A tyrosine on one of the target's helices lies in the midst of this binding site, with more aromatic side chains, several arginines and an exposed strand edge around it. The target is a DUF2284 domain-containing protein from Nickievirus, and the starting design is a 70-residue helical minibinder. All structures and binding outcomes here come from computation, and none has been measured.

Target sequence: MIDANLRTLKVHEEHGYTMKNGMCSRCGYNELCRSQSDEVSACKAYEPVLAFQSLAGCELSFNTVRLGSAWSKRVKPGSTVALVNKAGEKLASAIVEAVRVGPRIEMIAEHAAANHLMVARKAQQPNAELTRVLRNLYGPNYLARAETMTVIYLRINE

Starting binder: NEDFIALLQAISDFIENSQDLVKKTKDKKLAKEFLEEAKSFYENATEENASSHMKKLRKLFDKLVAVEEQ

The two are predicted to dock like this:
């Protein structure tokens, strides 16, 4: 149970912020932080949010994928991240075990079997099925041009 | 789609990864349209309307690609 007084803690004054890429909008404390701002670029309390529909497929070590390389700059091995559902509820904290960045086709070939969606579905052809998920989400033109993929390995932190 | 990883976060990543194309395009009117829809997304998007934002952004992205390929 989170104490209501903890939810009103003033983060900016204690953490020394500078503006960088809307950091607070991506933080797991976003709804609780009274000092959130698009001008924040560094914060000691920052916990990046990865949006997850559920924790299915997350029982052991697993990965999530993101197109592009931006997420390779947001997290590193040892980082803690918040897994948050679409209703804004924190499902769990997770520890980043590894971050891989590379050509999308190679990253899918090497890592799709451990992707949480593929694990949850018990996918028989995880490479093809993960590609289909991404194509349905982004459309074929964007996917064809997405040459880079980031793979984030996680483990739930109880 | 129940397997959708986080439509809002995916749209944010889509917008960020599109910035090079938006900056380089010779069709500055279209670039402005894309950035205005991106701004609308950041200001107004919810889980309920996220698909509409993504559809608009994908359509604008496809037009930017078509301009680049001219």

That central tyrosine is the target's Tyr138, and the binder's Ala10, Phe14, Met54 and Arg58 all pack against it. The binder's first helix also reaches the target's strand edge and Arg74, while its third runs past Asn141, Tyr142 and Arg145. Each mutant is built on the best design so far, called the reference, and compared with it.

Following Ala10Asp, in the first helix, the binder is predicted to bind more strongly. Alanine packs on the target's Leu137 and Tyr138, whereas aspartate keeps only Leu137. The pose shifts, however: the binder's Leu7 settles against the target's Ala51 and Lys86, and its Glu16 forms a salt bridge with Arg26. The gain may come from this repositioning, and the mutant becomes the reference.

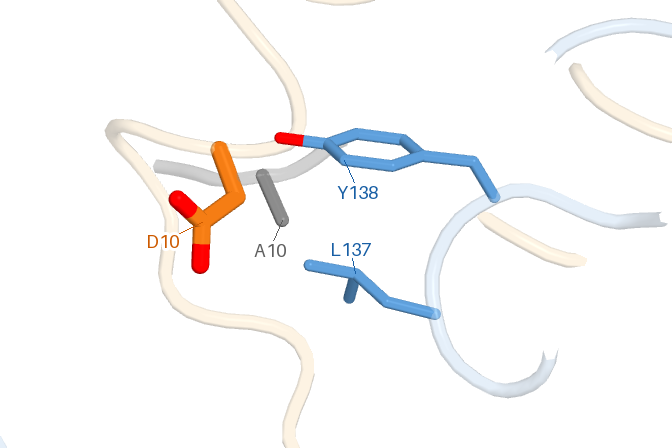
Ala10Asp beside the target's Leu137 and Tyr138, with the old side chain gray, the new one orange and target residues blue. Throughout, dashed lines are the polar contacts of just the one model drawn; a bond that most other predictions lack is treated as absent in the text.

The model suggests that Gln9Leu severely hinders recognition of the target. In the first helix, Gln9 hydrogen-bonds to the target's Arg66 and the backbone of Val49 and Ala51, and packs on Leu50, Ala51 and Trp71. With leucine, no reliable pose emerges. A hydrocarbon side chain cannot satisfy a strand's polar backbone, which probably leaves that edge without a partner.

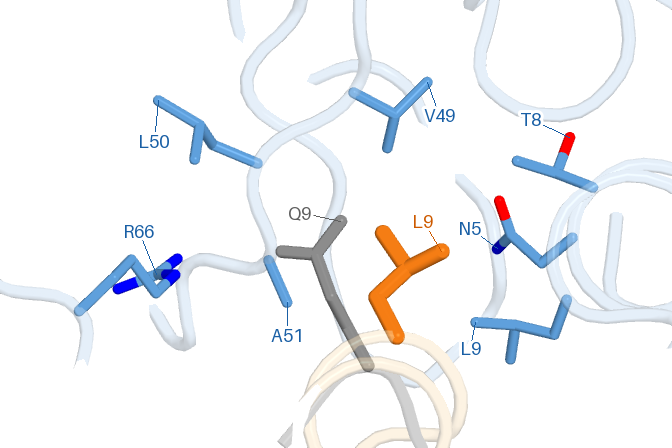
Gln9Leu with target residues including Val49, Leu50, Ala51 and Arg66.

The predicted effect of Leu8Tyr, Arg58Gln and Phe61Leu together is strongly detrimental. In the reference, Leu8 touches the target's Leu6, Arg58 bonds to the Asn136 backbone while lying on Tyr138, and Phe61 packs on Asn141, Tyr142 and Arg145. The mutant cannot be placed with confidence. Shortening two third-helix side chains could loosen the fit, but no single mutation can be blamed.

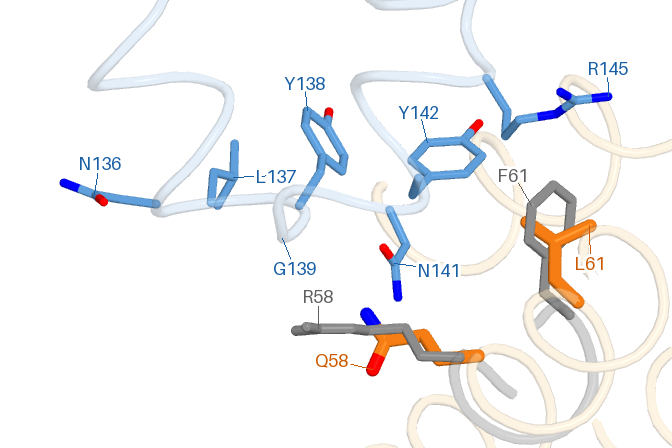
Arg58Gln and Phe61Leu near the target's Asn136, Tyr138, Tyr142 and Arg145.

For Ala6Pro, the computed outcome is a large improvement. This position, in the loop before the first helix, only grazes the target's Leu137 with either side chain, so contacts do not explain the gain. The pose shifts, and proline's rigid ring may hold the loop in a useful shape. Pro6 joins Asp10 in the reference.

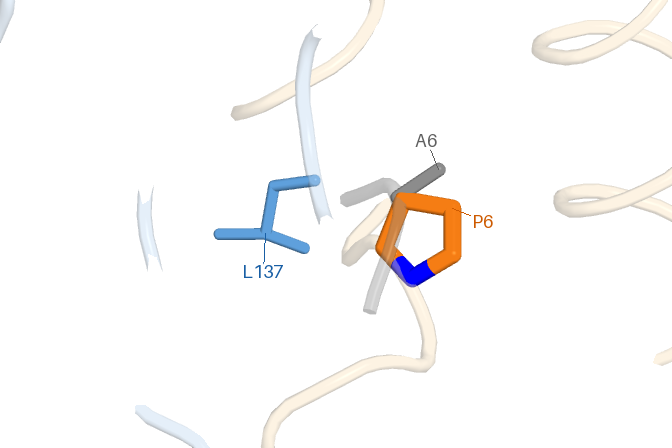
Ala6Pro next to the target's Leu137.

With Pro6Phe, Lys39Thr and Arg58Asp included, the binder is expected to fall far behind the reference. Its position on the target becomes uncertain. Lys39, in the second helix, has no stable contact to lose, but Arg58 bonds to the backbone of the target's Asn136, Leu137 and Tyr138. Aspartate is short and cannot donate hydrogen bonds to backbone carbonyls. That, the loss of proline, or both could be responsible.

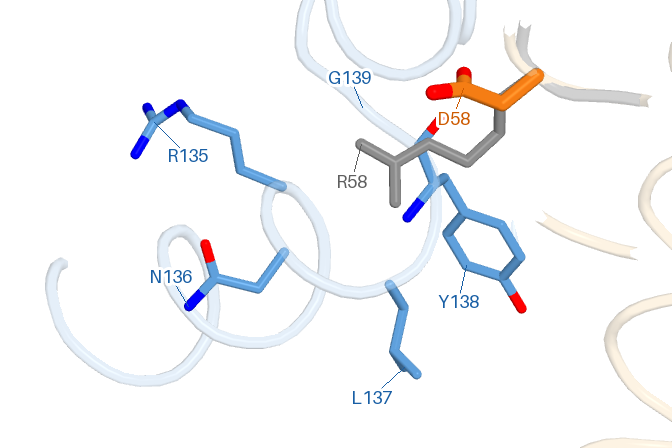
Arg58Asp laid onto the earlier design's pose, by the target's Asn136, Leu137 and Tyr138.

The binder with Gln9Leu, now on the Pro6 background, should bind far less avidly than the reference, according to the model. This time there is a pose, though a shifted one. Leucine packs on the target's Trp71 and Arg74, giving up glutamine's bonds to Val49, Ala51 and Arg66. The binder's Ile5 also loses its backbone bond to Gln53. Fresh packing by its Phe4, Ile5 and Leu7 apparently cannot replace those polar links.

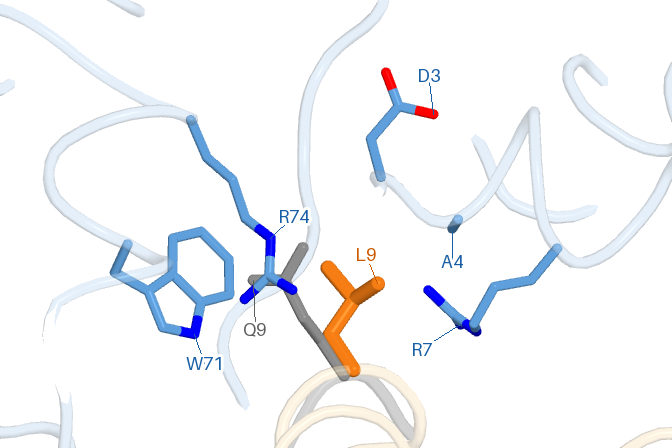
Gln9Leu near the target's Trp71 and Arg74, with the old binder laid onto the new pose.

Following Lys39Thr alone, predicted binding is weaker. Lysine has no persistent partner, and threonine just brushes the target's Asn5. The binder's Asp3 and Phe4 even gain contacts, with Arg121 and Val133 respectively, so the interface offers no clear explanation. Threonine's branched side chain may be less comfortable in the second helix.

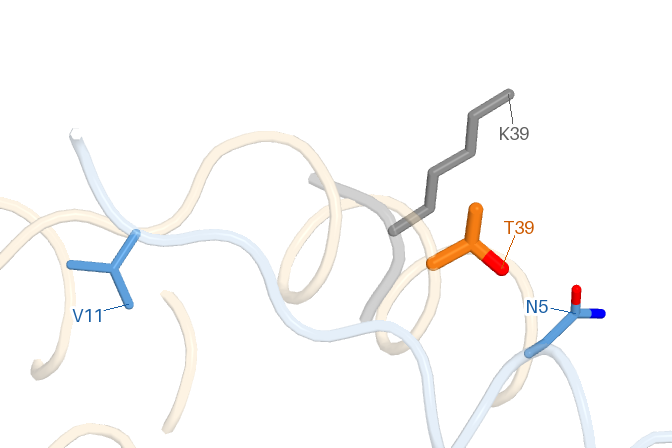
Lys39Thr with the target's Asn5 and Val11.

The model suggests that combining Glu2Phe, Asp62Glu and Val65Asn greatly hinders recognition. Position 2 loses a faint touch on the target's Gln53. In the third helix, Glu62 keeps the hydrogen bond to Asn141, and Asn65 packs on Asn141 and bonds to Arg145, which valine only skims. Yet the binder's Glu68 loses its salt bridge to Arg145, and its Gln9 and Asp13 lose their contacts with Trp71. Those losses may outweigh the local gains.

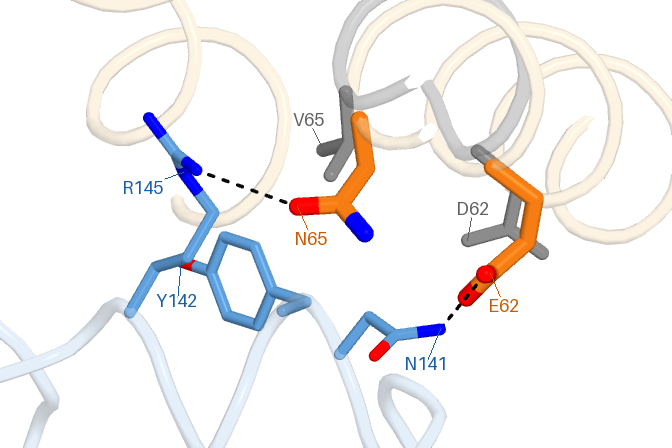
Val65Asn and Asp62Glu facing the target's Asn141, Tyr142 and Arg145.

The effect of Asn17Val on modelled binding is unfavorable. From the first helix, asparagine hydrogen-bonds to the target's Tyr142 and the backbone of Leu67. Valine packs against both residues but can bond to neither, and the binder's Gln9 slips off Trp71. Although Phe4 gains a contact with the target's Val133, this spot seems to prefer a polar side chain.

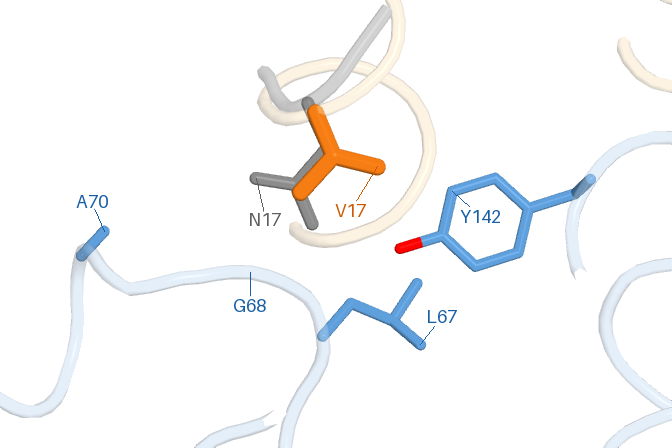
Asn17Val beside the target's Leu67 and Tyr142.

The predicted outcome of Leu7Ile, Phe14Tyr and Phe61Tyr is a large loss. Both tyrosines keep the packing of the phenylalanines they replace, and Tyr61 adds a hydrogen bond to the target's Arg145. In the loop, Ile7 retains Ala51 and Lys86 but lets go of Phe52 and Gln53. The pose shifts, breaking the binder's Ile5 backbone bond to Gln53 and its Leu21 contact with Arg145. Even conservative changes can unsettle an interface, though their individual shares are unknown.

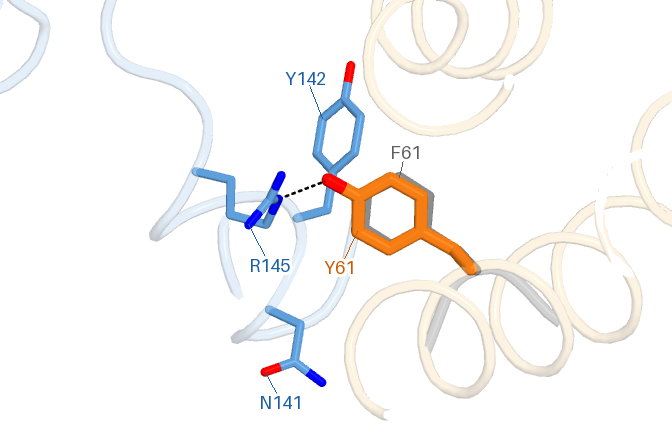
Phe61Tyr with the target's Asn141, Tyr142 and Arg145.

When Ile5Glu, Leu7Ser and Gln9Leu are included together, the binder is expected to outbind the reference. Leu9 again moves onto the target's Trp71 and Arg74, but now Ser7, in place of leucine's packing, hydrogen-bonds to the backbone of Val49 and Ala51. Serine appears to inherit glutamine's job, which would explain why Leu9 is tolerated here, although no mutant isolates its effect.

In the shifted pose, Glu5 packs on the target's Gln53 instead of bonding through its backbone, and the binder's Phe4 gains Arg66, Leu117 and Val133. The binder gives up bonds from Asp13 to Trp71, Glu16 to Arg74 and Asn17 to Leu67. All three mutations carry forward into the new reference.

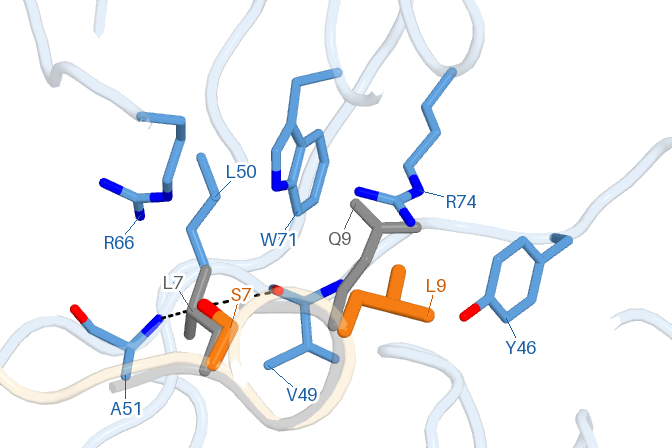
Gln9Leu and Leu7Ser near the target's Val49, Ala51, Trp71 and Arg74, with the old binder laid onto the new pose.

The binder with Tyr42Met should bind about as avidly as the reference in the model. This second-helix tyrosine has no lasting target contact, and methionine merely grazes Asn21, which fits a peripheral position. The binder's Phe4 loses its packing on Arg66 at no evident cost. The reference stays as it is.

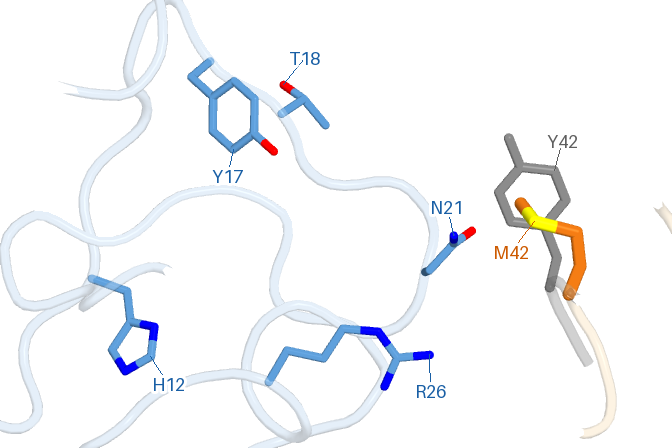
Tyr42Met with target residues including Tyr17, Asn21 and Arg26.

Following Phe4Glu, Ser12Val and Tyr42Ile, the binder is predicted to bind about as strongly as before. Position 12 stays clear of the target, and Ile42 only brushes its Ile2. More surprisingly, Phe4 packs on the target's Arg66, Leu117, Val133, Leu134 and Leu137, while Glu4 keeps just Leu117 in a shifted pose. That packing may matter less than it appears to, or the other mutations may compensate. None is kept.

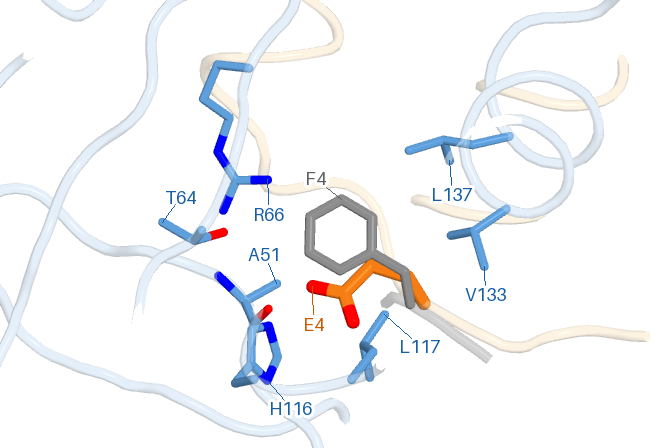
Phe4Glu among the target's Arg66, Leu117, Val133 and Leu137.

The model suggests that the set Glu43Gln, Ala45Asp and Glu47Tyr hinders recognition. Position 43 makes no steady contact either way, and Asp45, in a loop, lightly touches the target's Asn21. In the third helix, Glu47 packs on Val84 and Lys86, whereas tyrosine lies against Val49 and Gly88. The binder's Glu48 loses its backbone bond to Lys86, and its Phe4 loses Leu134. Detaching from Lys86 is a plausible cause.

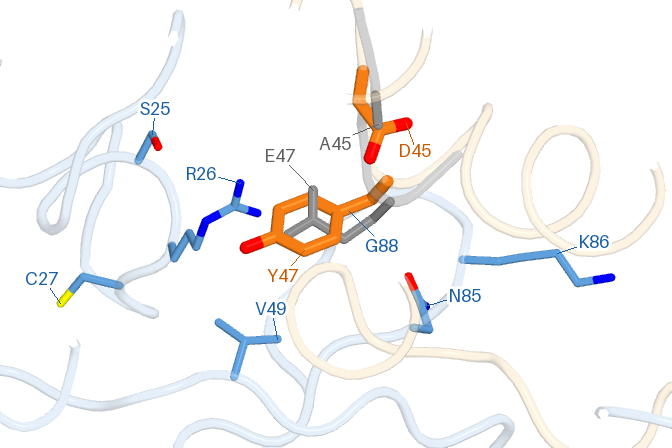
Glu47Tyr and Ala45Asp with target residues including Val49, Lys86 and Gly88.

The computed effect of Glu43Gly is essentially neutral, and it is not carried forward. Neither side chain engages the target consistently. Glycine often destabilizes helices, but here at the end of the second helix no penalty shows.

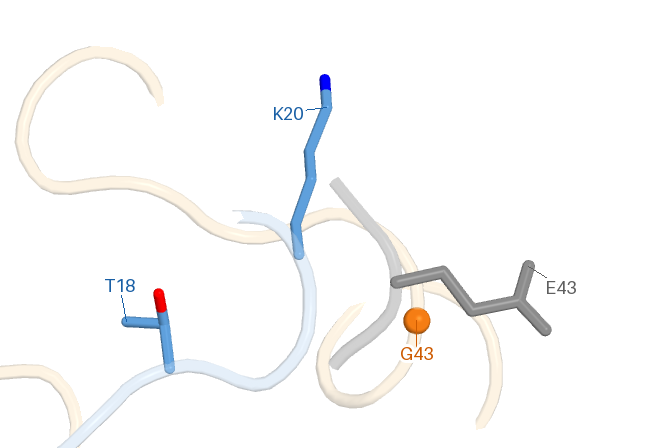
Glu43Gly with the target's Thr18 and Lys20.

For Phe4Ile, the predicted outcome is little or no change. Isoleucine keeps the target's Leu117, Val133 and Leu137 while dropping Arg66 and Leu134. This greasy patch does not seem to need an aromatic ring from the binder's loop. The reference retains Phe4.

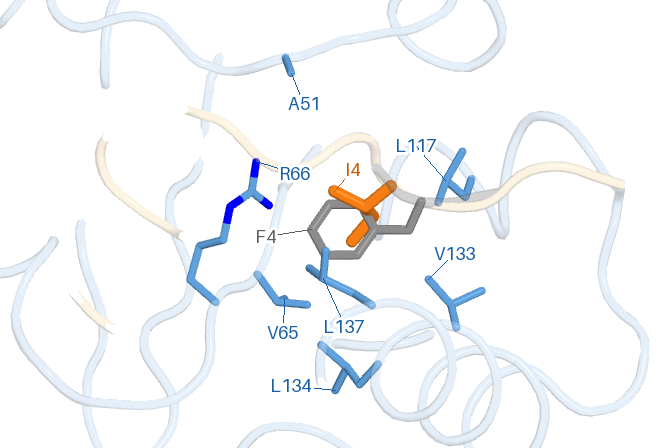
Phe4Ile against the target's Leu117, Val133, Leu134 and Leu137.

As long as Asp13Asn is included, the binder is expected to underperform the reference. Aspartate in the first helix forms a salt bridge with the target's Arg74. Asparagine, similar in size but uncharged, loses it and only skims Ala70 and Tyr142. The pose shifts, bringing the binder's Tyr42 onto the target's Met19. The missing charge is the likely cause.

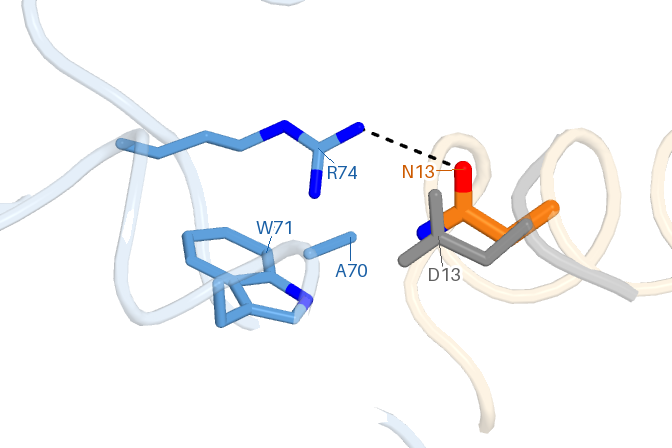
Asp13Asn near the target's Ala70, Trp71 and Arg74.

The best design overall therefore carries Ile5Glu, Ala6Pro, Leu7Ser, Gln9Leu and Ala10Asp. It has a confidently modelled interface and is predicted to bind far better than the starting binder.

Final binder: NEDFEPSLLDISDFIENSQDLVKKTKDKKLAKEFLEEAKSFYENATEENASSHMKKLRKLFDKLVAVEEQ

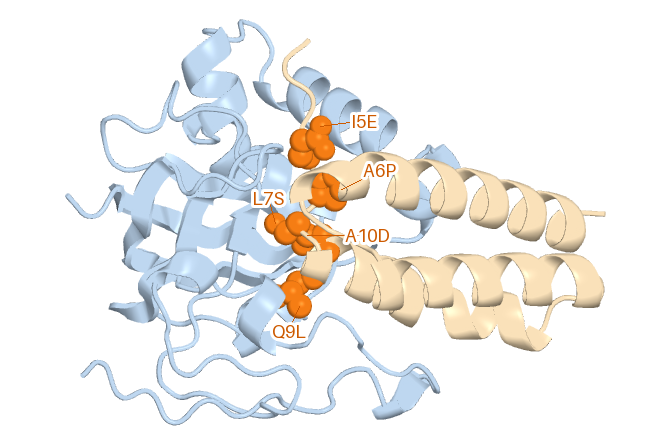
The final complex, with the target pale blue, the binder pale orange and side chains that differ from the start shown as orange spheres.

The predictions favor a binder that hydrogen-bonds to the target's backbone at Val49 and Ala51, through either Gln9 or Ser7. Leucine at position 9 fares well only in the combination that includes Ser7. Nearby, they favor a rigid proline at 6, aspartate at 10, which ends up bonded to the target's Arg66 and Trp71, a negative charge at 13 for Arg74, and a polar amide at 17 for Tyr142.

Around the target's Tyr138 and Tyr142, the best model keeps Phe14, Met54 and Phe61 for packing and Arg58 for reaching the backbone. Asp62 and Glu68 pair with the target's Asn141 and Arg145, and Glu47 and Glu48 hold Lys86. Support for these is less direct, since they were changed only in groups or not at all.

Binder positions 4, 42 and 43 look tolerant, while threonine at 39 is disfavored for unclear reasons. Above all, the predictions argue against leaving the strand edge unpaired, neutralizing Asp13, or trading the hydrogen bonds of Asn17 for packing alone.